The binder covers a helix rich in lysine and arginine, together with neighboring loops that expose aromatic and small polar side chains, on small ribosomal subunit protein uS19c. It is an antibody Fv, numbered here sequentially along each chain. All structures, and all verdicts on whether a replacement strengthened, weakened or maintained binding, were computed rather than measured.

Target sequence: MTRSLKKNPFIAKHLLRKIAMLNTTWEKEIIVTWSRTSTIIPTMIGHTIAVHNGKEHFPIYITDRMVGHKLGEFSSTLNFRGHAKNDNRSRR

Starting design: VH: EVQLVQSGAEVKKPGSSVKVSCKASGYTFTKYEIHWVRQAPGQGLEWIGEIELPVDTIKYNQKFKDRATLTVDKSTSTAYMELSSLRSEDTAVYYCARELGPDYYSYLAVWGQGTLVTVSS VL: DIQMTQSPSSVSASVGDRVTITCKASQSVEYELAWYQQKPGKSPKLLIYKAGTRASGVPSRFSDSGSGTDFTLTISSLQPEDFATYFCQQDLYDESTFGGGTKVEIK

Folding the sequences together gives this model.
């Protein structure tokens, strides 16, 4: 299977900065992001990243098996993957 | 209470340099990034660069990378922007601005009052 | 780098009018777009950031919509204090960029 990412995987600037800061300071906190297209890289393993799904930020614990995938693959969308707003639960 | 106070207006000749200071107070200086943005008279906003703390990563607009230098003095909670080889087109108000908060998206919520730099022959 | 194109460059409107301002990115910025208001002689003020979130103290008449490359700021009922220039900004990529601005003038 040919990889969809060839050379320079996209990672949002803010996400890179936050990962670097937390790894340097040894602090644990949930990282909040809207960037569903950011690629998971090894320095993210062990962090929890809450990724927006169109309604809320859904927390994802990053494991080594996730590296190379996009964050959005692990966060179900309500508005991005064809989910219609006819579900009354999404009306808060 | 969170404040960014900038140095005063400057008048410069072409070819010289200017160094604008931005003194931060009311928050933990080393936990937030500082951006520099300029605005020529009657024109829009132009991003110059940012310094990302505490890691000290610096990003520049490619237009300025050969002339701009961003630094900080953590002991005085002060950020600096130096622009060299000044031209008349560099006449502008220069702003420092701090990001909104802990989500680390660089949305500029706190702005300095601006520093007018006039470059005239 | 990413080009941010705003339109219109200016608009004249009456108090109570609905005003829309568009911002188009040269490539996708996902939901990572901010809107700023700047009044003459003042520093810019953050209005709206990521996913349509209004900054503290911003009236509900300000809203945005869009994702990817096409974004719209809407002022649902223009007030006299809304006379200002409005800028969009992306900061998803290494180089942050602003739109060219839209001046809103009250007739």
């Amino acid at each position: 299977m040919t990889r969809s990412l060839k050379k320079n995987p996209f990672i949002a600037k803010h996400l890179l900065r936050k990962i670097a800061m937390l790894n340097t300071t040894w602090e644990k906190e949930i990282i909040v992001t809207w960037s569903r297209t950011s690629t998971i890289i090894p320095t993210m393993i062990g962090h929890t990243i809450a990724v927006h799904n169109g309604k809320e930020h859904f927390p994802i614990y990053i494991t080594d098996r996730m590296v190379g995938h996009k964050l959005g693959e692990f966060s179900s969308t309500l508005n991005f993957r064809g989910h219609a707003k006819n579900d009354n639960r999404s009306r808060r | 209470e969170v404040q960014l106070v900038q140095s005063g207006a400057e008048v410069k000749k072409p070819g010289s340099s200017v160094k604008v200071s931005c003194k931060a107070s009311g928050y933990t200086f080393t936990k937030y990034e500082i951006h520099w943005v300029r605005q020529a008279p009657g024109q829009g906003l132009e991003w110059i660069g940012e310094i990302e703390l505490p890691v000290d990563t610096i990003k520049y607009n490619q237009k300025f990378k050969d002339r701009a230098t961003l630094t900080v003095d953590k002991s005085t909670s002060t950020a600096y922007m130096e622009l060299s080889s000044l031209r008349s087109e560099d006449t502008a108000v220069y702003y420092c601005a701090r990001e909104l908060g802990p989500d680390y998206y660089s949305y500029l919520a706190v702005w300095g009052q601006g520093t007018l730099v006039t470059v005239s022959s | 780098d990413i080009q941010m194109t705003q339109s219109p460059s200016s608009v004249s409107a009456s108090v109570g009018d609905r005003v829309t301002i568009t911002c188009k990115a040269s490539q996708s910025v996902e939901y990572e777009l901010a809107w700023y208001q700047q009044k003459p002689g003042k520093s810019p003020k953050l209005l709206i950031y990521k996913a349509g979130t209004r900054a503290s103290g911003v009236p509900s008449r300000f809203s945005d919509s869009g994702s990817g490359t096409d974004f719209t700021l809407t002022i649902s009922s223009l007030q006299p204090e809304d006379f200002a220039t409005y800028f969009c900004q992306q900061d998803l990529y290494d180089e942050s960029t602003f739109g060219g601005g839209t001046k809103v003038e009250i007739k």

In the starting model, heavy-chain E33 and E99 formed salt bridges with target R17, while heavy-chain E50 and light-chain D91 paired with target K13. The light chain also reached target F10, A12, W34, S35 and T37.

## Candidate 1: light-chain position 31

Light-chain Y31->R gave a better predicted binder than the start. In CDR-L1, both tyrosine and arginine lay against target W34, and the positive charge may suit that electron-rich ring. Elsewhere, light-chain D91 gained packing on target K13, while some contacts with target H14, M21 and T37 were lost, so the cause of the gain is uncertain. The replacement was carried forward.

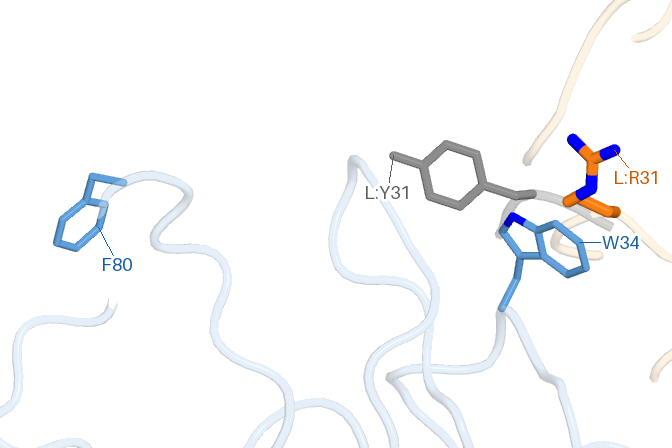
Light-chain Y31->R near target W34 and F80, with the old side chain gray, the new one orange and target residues blue. These views use one predicted model apiece and draw its polar contacts as dashes; the discussion ignores those that don't recur across predictions.

## Candidate 2: heavy-chain position 104

With heavy-chain Y104->R, predicted binding stayed about level with the best design so far. The CDR-H3 tyrosine had packed against and hydrogen-bonded to target K18. Arginine lay along target R17, K18 and M21, and its backbone bonded to R17. The wider contact may have been offset by placing a positive charge beside a basic helix. Tyrosine stayed.

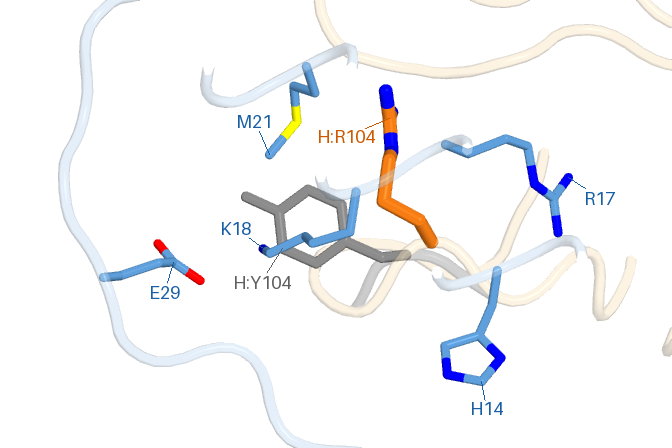
Heavy-chain Y104->R with target H14, R17, K18, M21 and E29.

## Candidate 3: heavy-chain position 106

Heavy-chain S106->W made a poorer predicted binder and was dropped. The CDR-H3 serine had only grazed target K13 and R17, whereas tryptophan rested on target H14. Some light-chain contacts appeared, but light-chain D91 lost its packing on target K13. The bulky ring may have crowded this part of the interface.

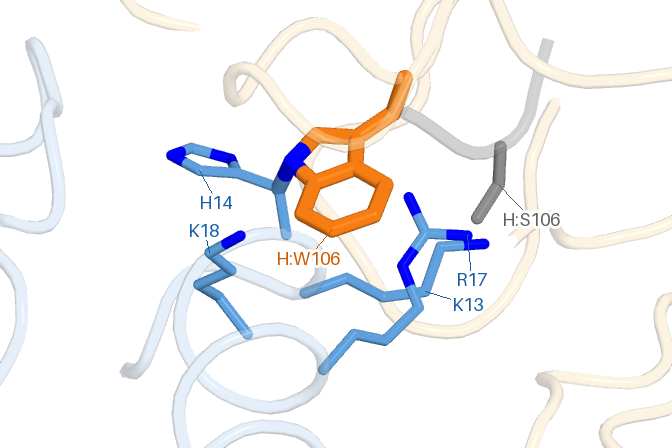
Heavy-chain S106->W with target K13, H14, R17 and K18.

## Candidate 4: light-chain position 92

Light-chain L92->E produced a far poorer predicted binder. In CDR-L3, leucine had covered target F10 and A12 and shared a backbone-to-backbone hydrogen bond with target K13. The variant could not be placed reliably on the target, but a carboxylate is probably ill suited to that nonpolar patch. Leucine was retained.

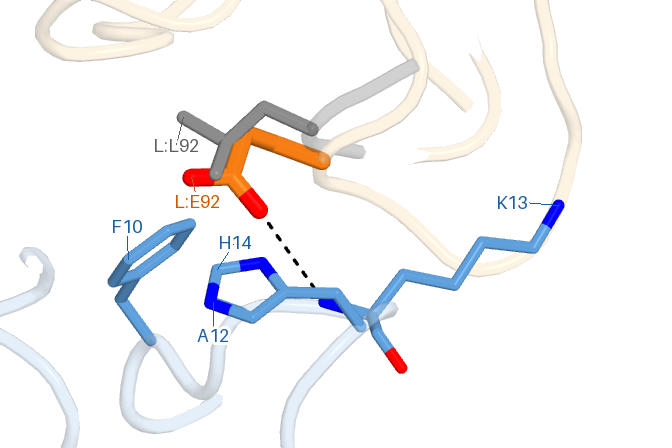
Light-chain L92->E with target F10, A12, K13 and H14.

## Candidate 5: heavy-chain position 106

The candidate carrying heavy-chain S106->R was a poorer predicted binder and was set aside. Its modelled position was too uncertain to read contacts from. Since serine sat at the edge of target K13 and R17, arginine plausibly brought both crowding and charge repulsion.

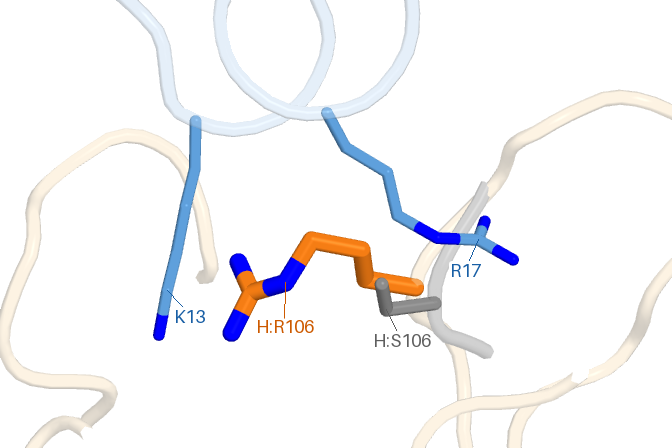
Heavy-chain S106->R with target K13 and R17.

## Candidate 6: light-chain position 93

After light-chain Y93->E, the Fv was a much poorer predicted binder. The CDR-L3 tyrosine had leaned on target F10, and no dependable arrangement emerged for glutamate. Trading an aromatic ring for a strongly hydrated acid probably removed useful packing. The replacement was not kept.

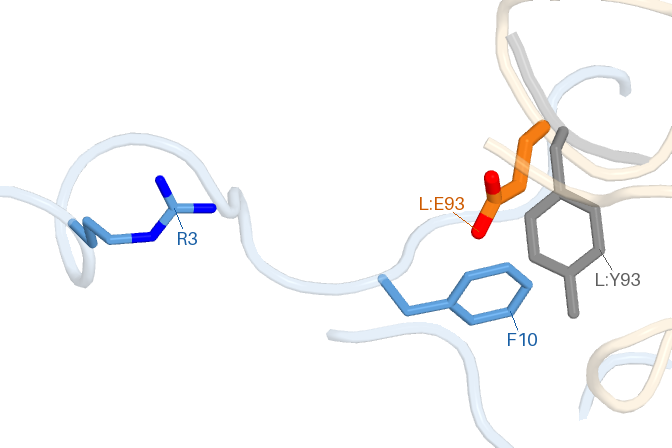
Light-chain Y93->E with target R3 and F10.

## Candidate 7: light-chain position 30

Light-chain E30->Q yielded a poorer predicted binder, so glutamate remained. This CDR-L1 residue had hydrogen-bonded to target S35 and T37 and packed against S35. The variant's contacts could not be established. Glutamine has similar reach but no charge, which suggests that these hydroxyl-bearing residues prefer a carboxylate partner.

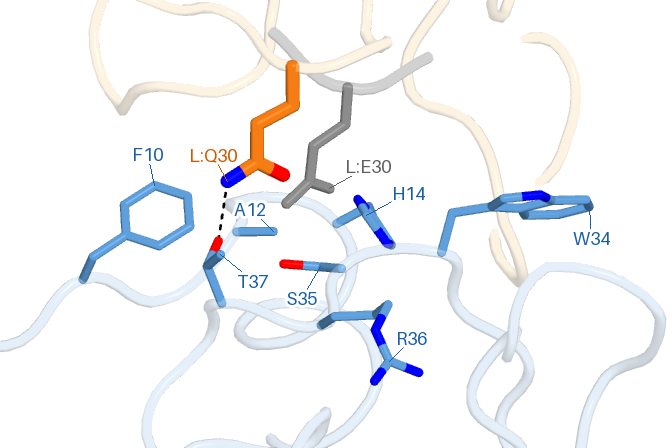
Light-chain E30->Q with target residues including W34, S35, R36 and T37.

## Candidate 8: heavy-chain position 106

Heavy-chain S106->G made a far better predicted binder and entered the best design so far. Serine had brushed target K13 and R17, and glycine merely brushed R17. The gains lay elsewhere: heavy-chain E52 formed a salt bridge with target R17, and heavy-chain Y105 settled against target H14. Removing the side chain may have given the loop room or flexibility to seat these residues.

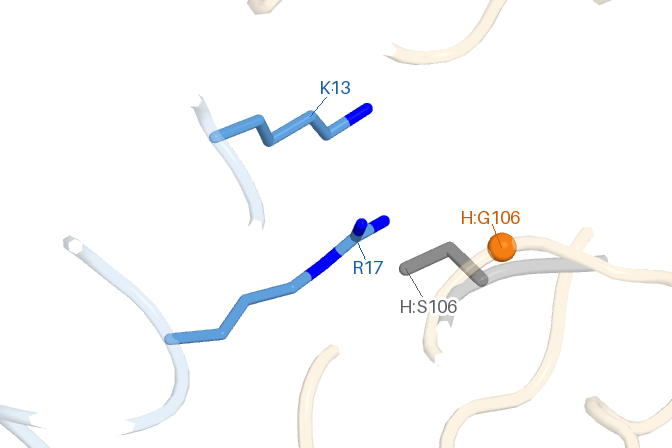
Heavy-chain S106->G with target K13 and R17.

## Candidate 9: heavy-chain 105 and light-chain 31

Together, heavy-chain Y105->E / light-chain R31->M gave a far poorer predicted binder, and neither was kept. The tyrosine had spanned target H14, R17 and K18, and the arginine had rested on target W34. No trustworthy complex was obtained. Losing the broad ring against the helix may have mattered, but the two effects cannot be separated.

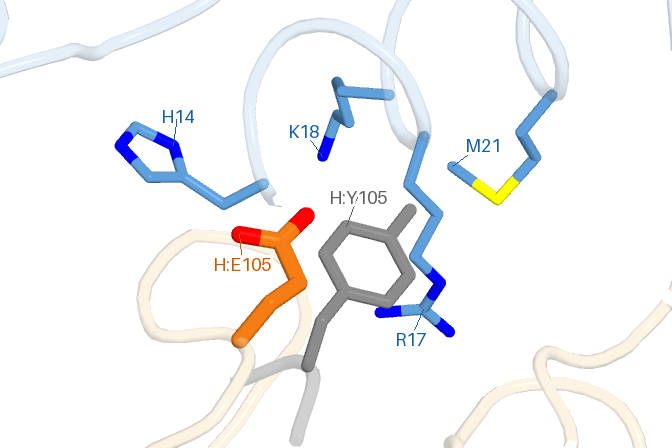
Heavy-chain Y105->E with target H14, R17, K18 and M21.

## Candidate 10: light-chain position 93

Light-chain Y93->D resulted in a much poorer predicted binder and was discarded. Where tyrosine had packed against target F10, the short aspartate scarcely reached target F10 or K13. As with glutamate, an acid apparently could not stand in for the ring, even near a lysine.

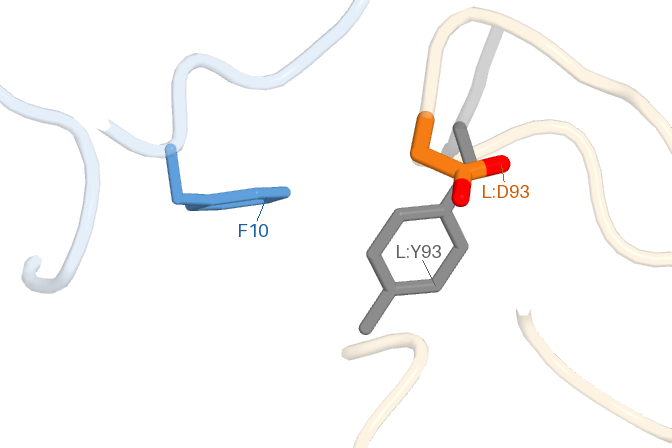
Light-chain Y93->D with target F10.

## Candidate 11: heavy-chain position 50

With heavy-chain E50->L, the design became a far poorer predicted binder. By this stage the CDR-H2 glutamate formed salt bridges with both target K13 and R17. Leucine made only glancing contact with K13, and the bridge from heavy-chain E52 to target R17 also vanished. Charge pairing appears central here, and glutamate stayed.

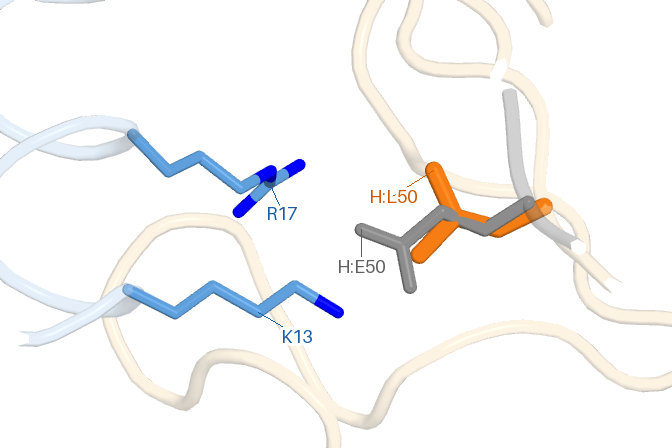
Heavy-chain E50->L with target K13 and R17.

## Candidate 12: light-chain positions 31 and 91

The light-chain R31->V/D91->Y candidate was a far poorer predicted binder and went no further. Arginine had contacted target W34, and the CDR-L3 aspartate had formed salt bridges with target K13 and R17. The new contacts were unresolved. Tyrosine cannot supply those bridges and valine has little reach, so either or both could be responsible.

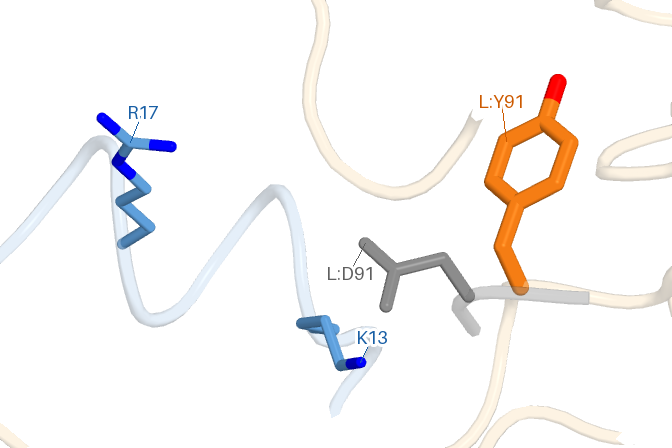
Light-chain D91->Y with target K13 and R17.

## Candidate 13: light-chain position 30

Light-chain E30->D led to a much poorer predicted binder and was rejected. Aspartate lost the hydrogen bonds to target S35 and T37 and hardly met S35 at all. It keeps the charge but is one methylene shorter, so reach seems to matter as well.

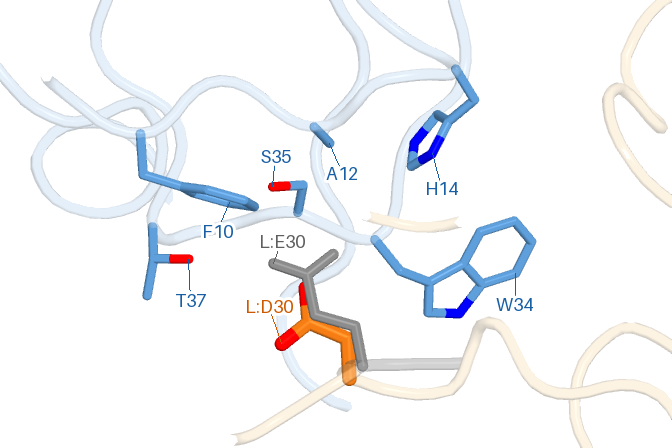
Light-chain E30->D with target residues including W34, S35 and T37.

## Candidate 14: heavy-chain positions 50 and 52

Heavy-chain E50->R/E52->K produced a far poorer predicted binder, and both glutamates were retained. Each had paired with target R17, and heavy-chain E50 also with target K13. The variant had no reliable placement. Repulsion from the basic helix is a likely explanation, though neither charge reversal was tested alone.

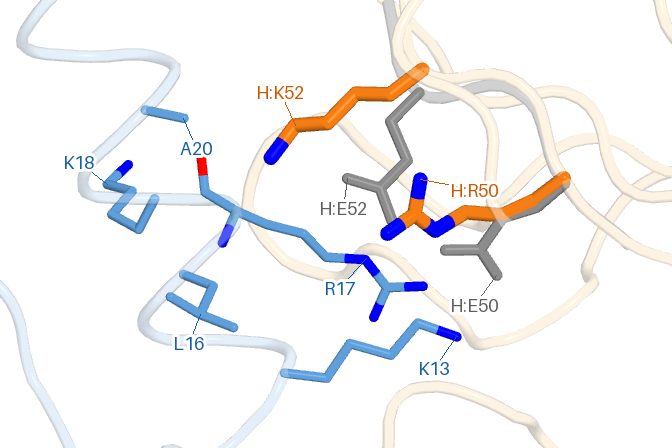
Heavy-chain E50->R/E52->K laid onto the earlier design's pose, with target K13, L16, R17, K18 and A20.

## Candidate 15: heavy-chain positions 59 and 107

Heavy-chain K59->R/Y107->F gave a better predicted binder, and both replacements were carried forward. In CDR-H2, lysine had only skimmed target K13 and L16, whereas arginine packed against K13. The backbone of light-chain Y93 gained a hydrogen bond to that target lysine, while light-chain D91 lost its packing there. Neither ring at heavy-chain 107 touched the target consistently, but an indirect effect on CDR-H3 is possible, so the credit belongs to the pair.

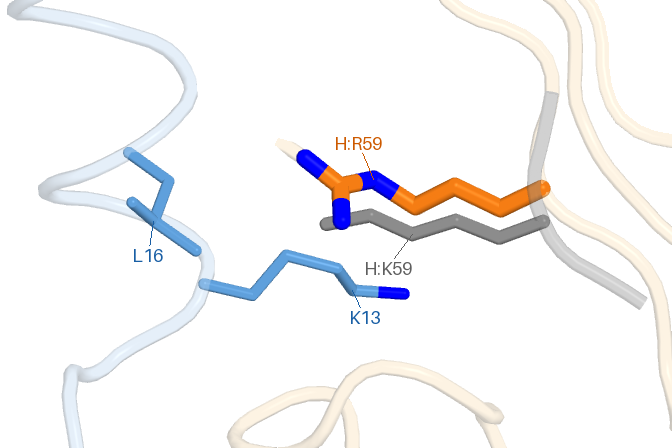
Heavy-chain K59->R with target K13 and L16.

## Candidate 16: heavy-chain position 106

Heavy-chain G106->N was a poorer predicted binder than the best design so far. Asparagine packed against and hydrogen-bonded to target R17, which glycine had barely reached, but the binder shifted. Target R17 gained a salt bridge with heavy-chain E99 while losing those with heavy-chain E50 and E52, along with packing from heavy-chain Y105. The new contacts apparently displaced more useful ones. Glycine stayed.

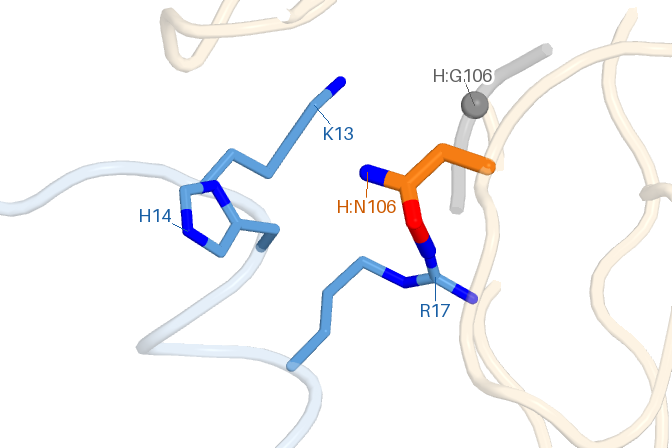
Heavy-chain G106->N with target K13, H14 and R17.

## Candidate 17: light-chain position 30

Light-chain E30->L left the Fv a far poorer predicted binder and was not adopted. Leucine still lay against target S35 but could not hydrogen-bond to it or to target T37. Light-chain E32 also lost its packing on target H14. Nonpolar contact alone seems insufficient at this loop.

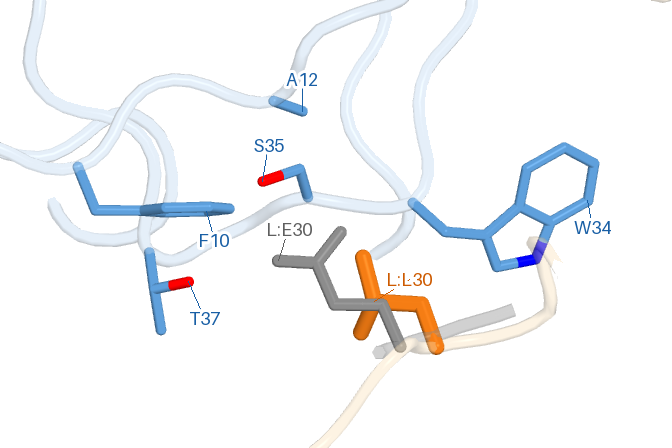
Light-chain E30->L with target F10, A12, W34, S35 and T37.

## Candidate 18: light-chain position 93

With light-chain Y93->R, the result was a poorer predicted binder, and tyrosine was kept. Arginine preserved packing on target F10, perhaps explaining why it cost less than the acids had. However, target K13 lost both its hydrogen bond with this residue's backbone and its packing with heavy-chain R59.

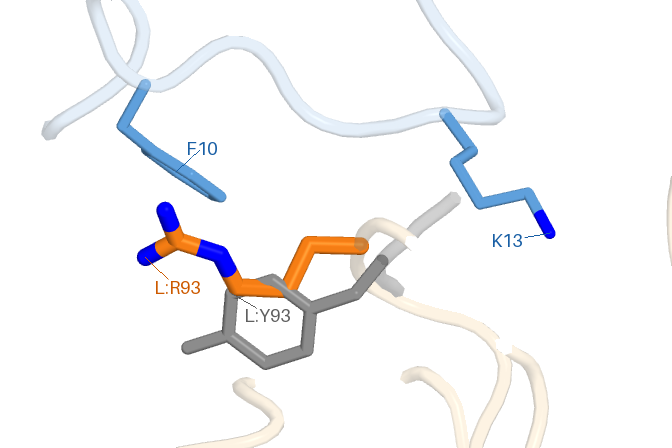
Light-chain Y93->R with target F10 and K13.

## The final design and what the target favors

Candidate 15 was the best overall, combining light-chain Y31->R with heavy-chain K59->R/S106->G/Y107->F. It was a far better predicted binder than the start, and its interface was modelled with confidence.

Final design: VH: EVQLVQSGAEVKKPGSSVKVSCKASGYTFTKYEIHWVRQAPGQGLEWIGEIELPVDTIRYNQKFKDRATLTVDKSTSTAYMELSSLRSEDTAVYYCARELGPDYYGFLAVWGQGTLVTVSS VL: DIQMTQSPSSVSASVGDRVTITCKASQSVERELAWYQQKPGKSPKLLIYKAGTRASGVPSRFSDSGSGTDFTLTISSLQPEDFATYFCQQDLYDESTFGGGTKVEIK

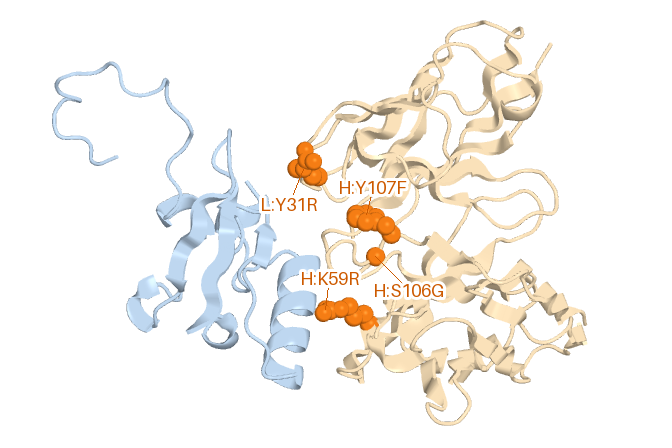
The whole final complex, with the target pale blue, the binder pale orange and side chains that differ from the start as orange spheres.

The predictions favor acids around target K13 and R17, supplied by heavy-chain E33, E50 and E52 and light-chain D91, although only heavy-chain E50 was tested alone. Beside them, they favor glycine at heavy-chain 106, with heavy-chain Y105 lying along the helix, and heavy-chain R59 and F107 as a pair.

On the target's loops, they favor light-chain leucine at 92 and tyrosine at 93 against target F10, and arginine over tyrosine at light-chain 31 against target W34. Light-chain 30 appears to need both the length and the charge of glutamate to engage target S35 and T37.

They disfavor removing or reversing the charges facing the helix, putting acids against target F10, and adding bulk at heavy-chain 106, even when the larger side chain makes new contacts of its own.